# Shaping a minibinder against a Bacteroidota PepSY-like protein

A tyrosine stands in a surface loop, its broad aromatic ring tipped with a hydroxyl group. It marks the site explored here, on a beta-lactamase-inhibitor-like PepSY-like domain-containing protein from Bacteroidota. Every structure and binding effect below comes from computation, not measurement.

Target sequence: MQFKLTLLALFAVSISFGQNLKTFTVTMHPDSLPWLSVKKQKAYNTGEAATVKEELDFAIIPTPSGKSVTTEWFNMKATNEKVPAHLTGTATKIAAISFDNDQFTKCKTVADLKRMTGYLTTNSLANFAVIRNSPDYYQRCFIIESTDGKRGLLFVTEMGNGTLKVEAKTE

Starting minibinder, 68 residues: MKKKIIVIRKKPPSPVDDAIKEAKRVLREKGEDPEEASVEFFVDPETNKIVMVRVEDKDYIIDVKEED

Structure prediction before any mutation:
């Protein structure tokens, strides 16, 4: 009896510590796969997105910015007219953060994510974010936070022709 | 393109929150929606602390006093 209780207590403590983040990788493209659901761990085309709308988190949209084109990320509550009003989804917040590949790779557990992002509150995040090409920043990371307070990181790599590789680590 | 550097000084714990509040106030004064503004956090890789916040084209430097 007492030995079994001690073992269960140690097991419960182990489960609480070091819980691994959920991980997935998707390809996105503003023309062919512009919709992301974090919960479904999948990118969608526009026809598919109509069937998943309550769990859609983000749209990516190529937008002219002066003399260049950027890929802009909008959550489904953004007021930008490029996010179709008939598609609904989550209010998951987003912001760019300058974590490099090494920092992203080292983020493996829920505790890691909380340590790395714990300085931020929900009010620090927005409905919109953008990754811009820069000599100083060749890969960029987003922090995301859903309405239930769960966080994640999206590490975005441009693969050419507007194609994005999106690596996600989420609670 | 002209950058404005705004130094935020406040007693702990939330100078990042103060920078965001100031940026949102500035955007609202210009008639812009803060929820539609780009936000970027710049982290010192050695300390893992935020040292600057960029909101649109303005940089807010985080100057945290560690006297406590």

The tyrosine is the target's Y119. The site also includes a strand from A95 to I97, a loop carrying S98 and the acidic D100, and the positively charged R132. Each candidate makes one or more substitutions in the binder and is compared with the template, the best design so far.

## 1. V16L/E36I/E56D

This candidate lengthens a loop valine, makes a loop glutamate hydrophobic and shortens an acidic side chain in strand 3. The starting design has no reliably predicted placement on the target, so the old residues have no known partners.

Computed binding goes down. The placement remains uncertain, and the loss cannot be assigned to any one substitution.

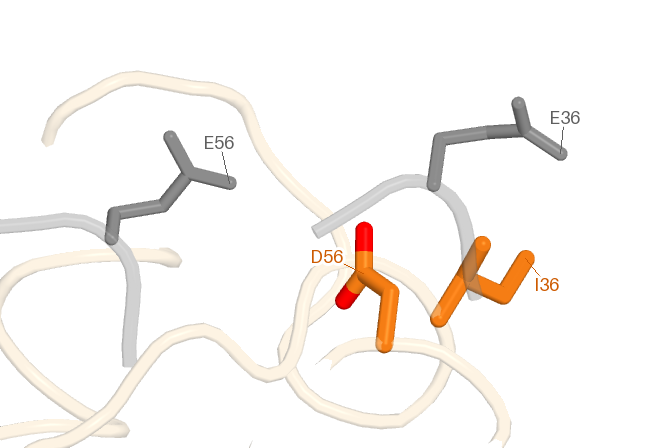
E36I and E56D, with the old binder overlaid on the new pose and no target residue near enough to draw; close-ups show old side chains in gray, new ones in orange and target residues in blue. Here and below, any dashes link polar atoms that lie close in one sampled model; a bond that most other predictions lack is treated as absent in the text.

## 2. E36K

The charge of the binder's loop residue E36, whose partners are unknown, is reversed.

The modelled interface is about as good as before. With no trustworthy pose for either design, this says little about the position, and the template stays.

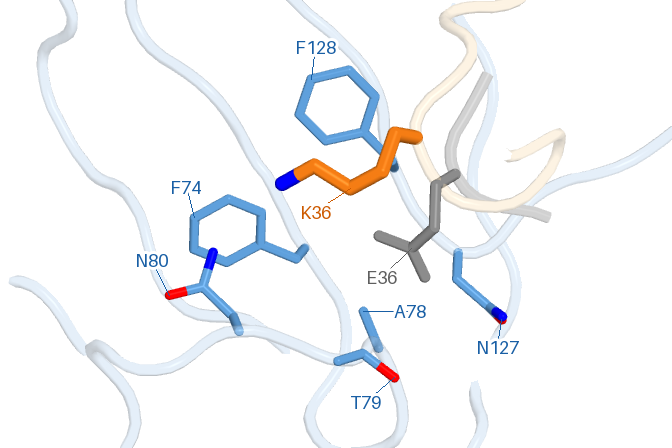
E36K beside target residues F74, A78, T79, N80, N127 and F128.

## 3. D17T

In the binder's helix 1, an aspartate with no established contacts becomes a neutral threonine.

Computed binding hardly moves. The binder still has no settled position, and D17 is kept.

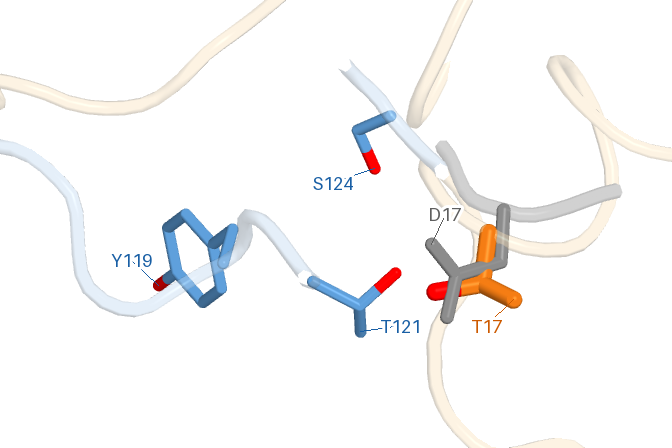
D17T with target residues Y119, T121 and S124.

## 4. F41P

Proline replaces a phenylalanine in the binder's strand 2, again without known contacts.

The modelled interface deteriorates. No dependable pose shows why, but proline lacks the backbone NH used in strand pairing, so it may disrupt the sheet as well as removing a large hydrophobic ring.

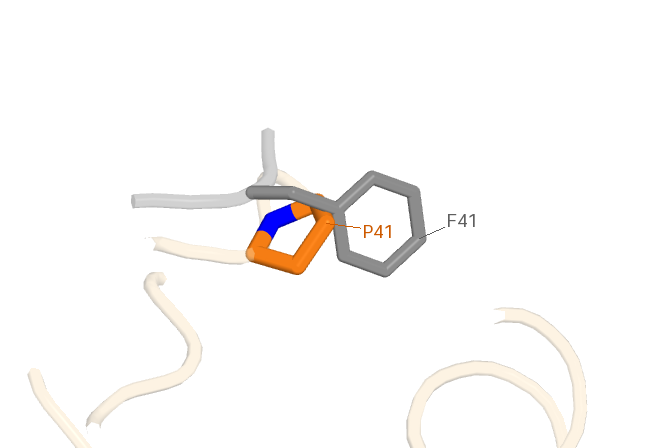
F41P, with the old binder overlaid on the new pose and no target residue within drawing range.

## 5. P45K

The binder's P45 lies in the loop after strand 2 and has no assignable partner. It becomes a flexible, positively charged lysine.

Computed binding goes up sharply, and a credible pose emerges. K45 forms a salt bridge with the target's D100 and rests against D100 and Q103. Complementary charge probably helps fix the binder in place, though freeing the loop from proline may contribute. This candidate becomes the template.

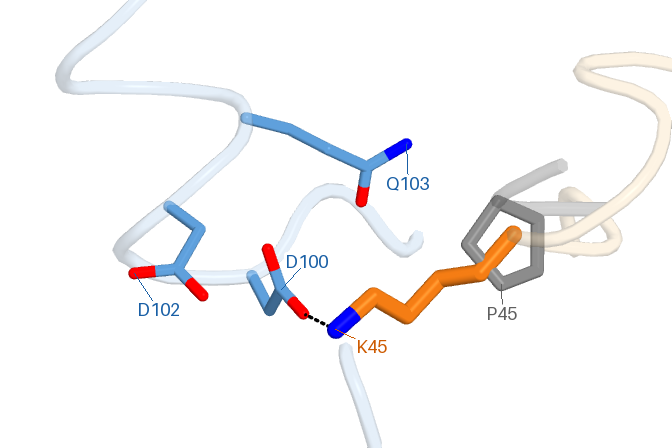
P45K facing target residues D100, D102 and Q103.

## 6. F42L

The binder's F42, in strand 2, only grazes the target's S98. Leucine offers a smaller hydrophobic side chain.

The modelled interface is essentially unchanged. L42 brushes S98 just as lightly, suggesting that the aromatic ring contributes little. The template keeps F42.

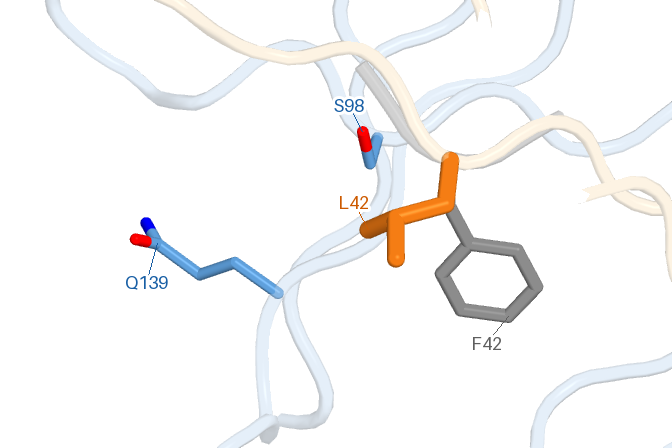
F42L near target residues S98 and Q139.

## 7. F42D

The same phenylalanine, with its faint contact to the target's S98, now becomes aspartate.

Computed binding goes down. D42 still skims S98, and the binder's D57 even gains a salt bridge with the target's R132, so the contacts do not explain the loss. Since leucine is tolerated, the position may prefer a hydrophobic residue, or aspartate may suit the strand poorly.

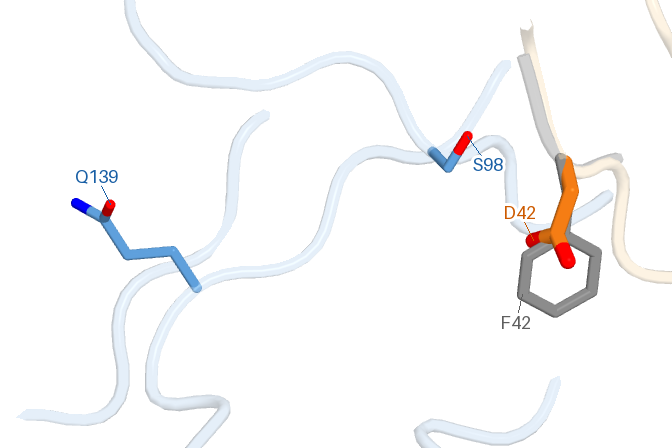
F42D near target residues S98 and Q139.

## 8. E36K

This charge reversal returns on the template containing K45. Here the binder's E36 lies against the target's A78 and T79, hydrogen-bonding to N127 and to both the side chain and backbone of T79.

This time the modelled interface deteriorates. K36 gives up those contacts for a glancing one with the target's F128. The binder's K49 meets the target's Y119, but binder E35 loses a salt bridge to target K93, and binder V39 leaves target A95. Lysine probably cannot replace glutamate as a hydrogen-bond acceptor. A substitution that looks neutral without a defined pose can prove costly once there is one.

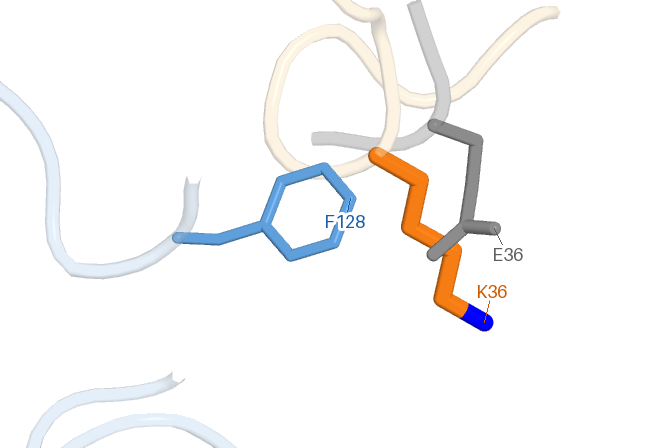
E36K and target residue F128, with the old binder overlaid on the new pose.

## 9. I50R

The binder's loop residue I50 nestles against the target's Y119 and L120. It is exchanged for arginine.

Computed binding goes down steeply, and the binder can no longer be placed reliably. The aromatic ring and neighbouring leucine likely favor a compact, nonpolar partner over a long, charged one.

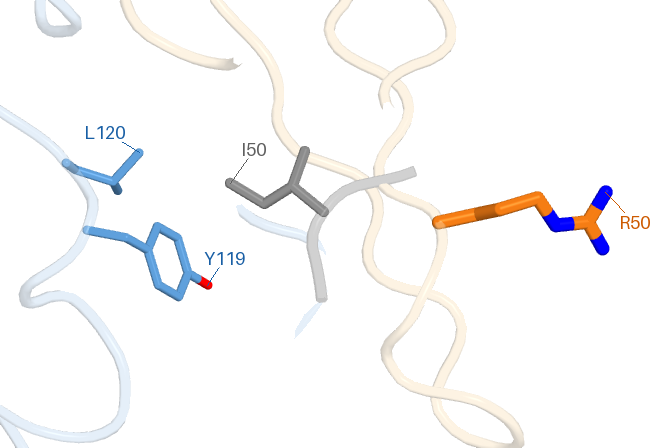
I50R with target residues Y119 and L120, the variant overlaid on the earlier design's pose.

## 10. K45F

Phenylalanine replaces the binder's K45, which pairs with the target's D100 and touches Q103.

The modelled interface deteriorates. F45 spreads across the target's S98, F99, D100 and Q103, but cannot form a salt bridge. Wider contact apparently does not make up for the missing charge.

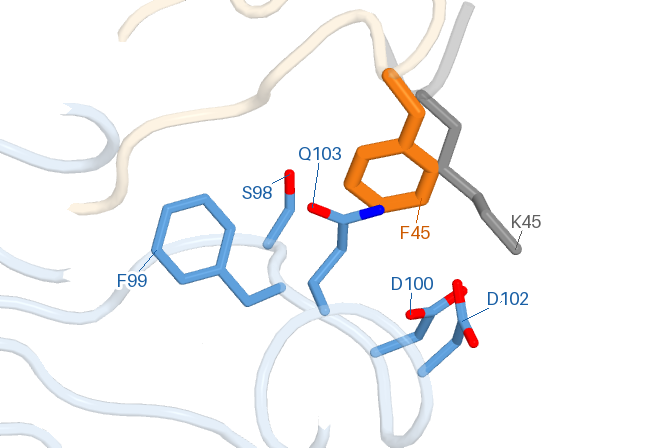
K45F among target residues S98, F99, D100, D102 and Q103.

## 11. V43N

In strand 2, the binder's V43 sits against the target's I97 and F99, and its backbone hydrogen-bonds to S98. Asparagine is similar in size but polar.

Computed binding goes down, and the pose becomes uncertain. Asparagine is probably a poor match for these hydrophobic neighbours, and it favors strands less than valine does.

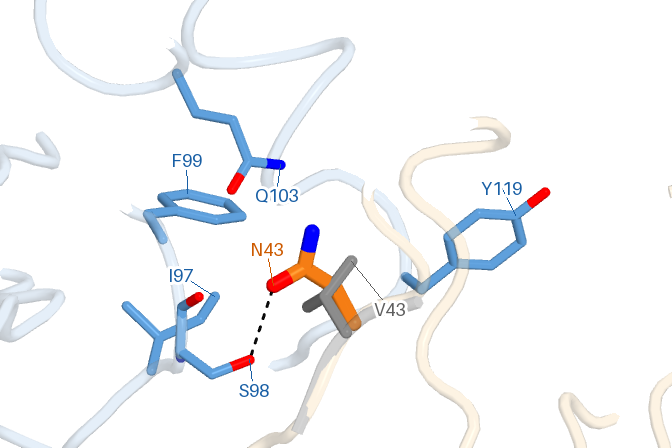
V43N with target residues I97, S98, F99, Q103 and Y119.

## 12. K58G

The binder's K58, in the loop after strand 3, has no lasting contact with the target. Glycine removes its side chain.

The modelled interface improves greatly, although G58 makes no steady contact either. Elsewhere, the binder's V16 reaches the target's L120, and K45 adds a salt bridge to target D102. Less favorably, binder K3 approaches the like-charged target R132, while binder E35 and V39 lose their contacts with target K93 and A95. The effect seems indirect: glycine may ease the turn, or removing a positive charge may help the binder settle. K58G joins the template.

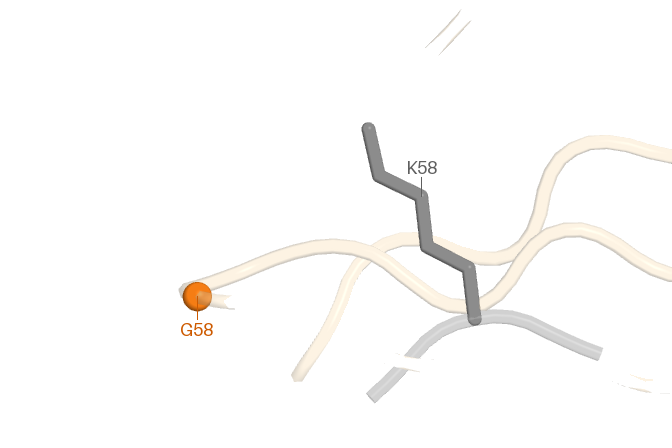
K58G, with the old binder overlaid on the new pose and no target residue close enough to show.

## 13. K45E

The binder's K45 now bridges to the target's D100 and D102 and leans on Q103. Glutamate reverses its charge.

Computed binding goes down heavily. E45 keeps the Q103 contact but puts a negative charge beside D100. Together with the proline and phenylalanine results, this suggests that the acidic patch rewards a positive side chain and repels a negative one.

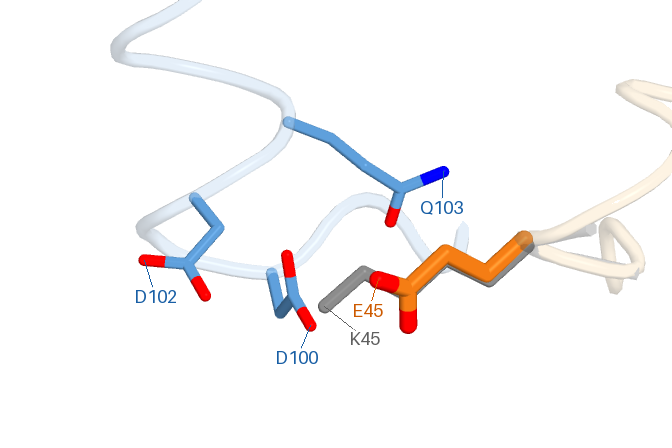
E45, from the K45E substitution, facing target residues D100, D102 and Q103.

## 14. V16P

Just before helix 1, the binder's V16 rests on the target's L120. It becomes proline.

The modelled interface improves. P16 touches the same leucine, so no new partner accounts for the gain. Proline often suits the start of a helix and may stiffen this loop while keeping a nonpolar contact. The substitution is carried forward.

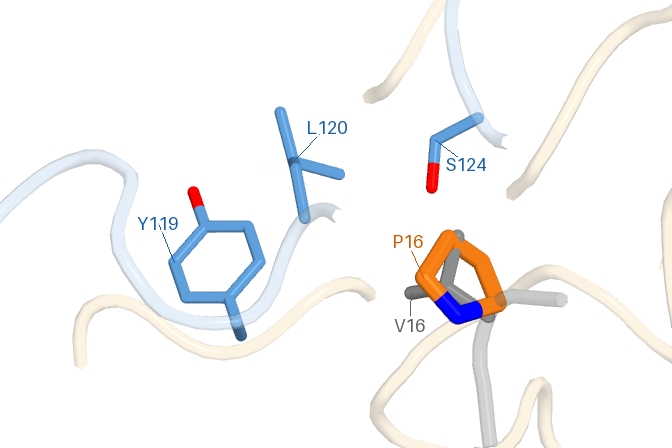
V16P beside target residues Y119, L120 and S124.

## 15. R28K/F42I/D57H

Of these binder residues, R28 in helix 1 and D57 in strand 3 have no persistent target contacts, while F42 in strand 2 grazes the target's S98.

Computed binding goes up. I42 sits more firmly against S98, while K28 and H57 still lack steady partners. The binder's P16 gains contact with target S124, and V43 loses contact with target F99. Isoleucine suits strands, but no candidate isolates its effect, so the credit belongs to the set. All three enter the template.

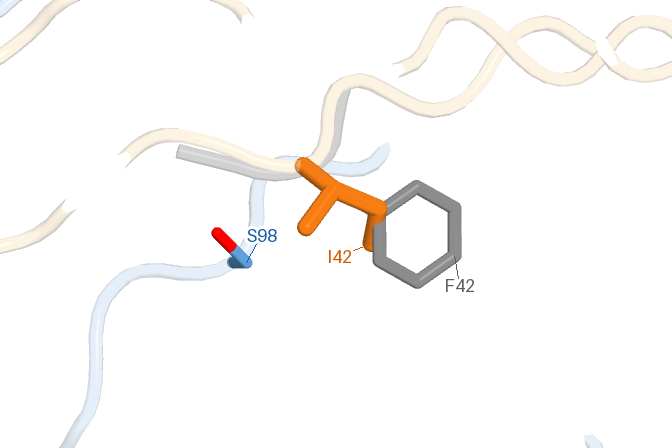
F42I and target residue S98.

## 16. A37V

The binder's loop residue A37 lightly touches the target's A126 and F128. Valine adds branched bulk.

The modelled interface deteriorates. V37 makes the same faint contacts, and the binder's E36 gains contacts with target A78, N127 and F128. However, binder P15 and D17 lose their packing against target T121, and P16 leaves target S124. The extra bulk may tilt the binder away from that loop. A37 is retained.

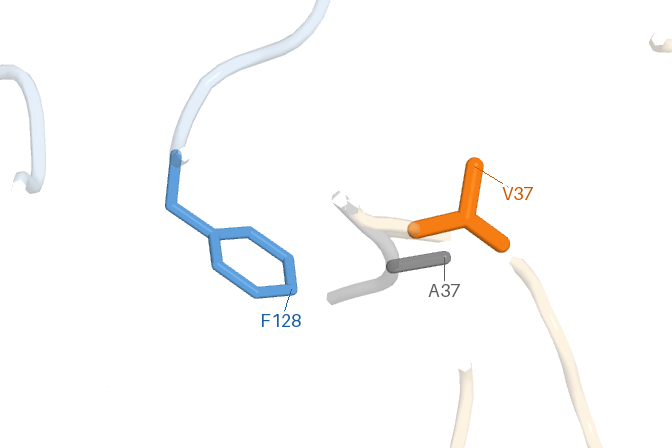
A37V next to target residue F128.

## What this target wants from a binder

The best design is candidate 15, which carries V16P/R28K/F42I/P45K/D57H/K58G. Its computed binding is far above that of the start, and its interface is confidently predicted.

Final sequence: MKKKIIVIRKKPPSPPDDAIKEAKRVLKEKGEDPEEASVEFIVDKETNKIVMVRVEHGDYIIDVKEED

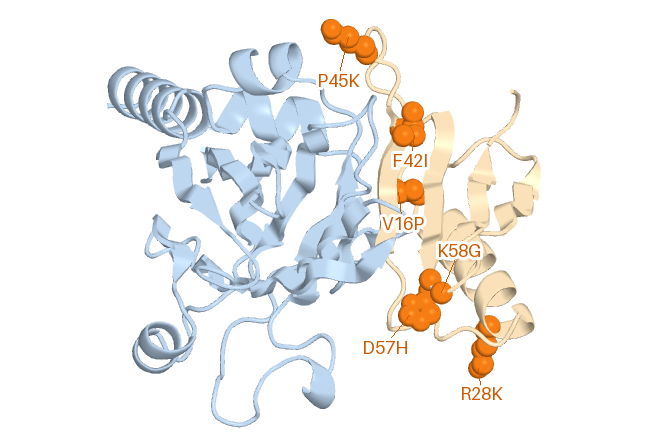
The final complex, with the target in pale blue, the binder in pale orange and side chains that differ from the start as orange spheres.

The predictions favor a binder strand that pairs with the target's backbone. Binder V39 hydrogen-bonds to target A96, F41 to A96 and S98, and V43 to S98. Hydrophobic side chains suit this strand, with F41 against target A95, L120 and S124, I42 against S98, and V43 against I97.

Beyond the strand, the models favor a positive charge at binder position 45, facing target D100, and a nonpolar residue at 50, against target Y119. Binder P16 rests on target L120 and S124, while D17 hydrogen-bonds to T121 and S124. Binder E56 pairs with target R132, although R54 leaves a like charge nearby. Glutamate at binder position 36, alanine at 37 and glycine at 58 are also preferred over the alternatives tried.

The predictions argue most strongly against a negative charge at binder position 45 and arginine at 50. They also disfavor lysine at 36, added bulk at 37, phenylalanine at 45 and, within the pairing strand, proline at 41, aspartate at 42 and asparagine at 43.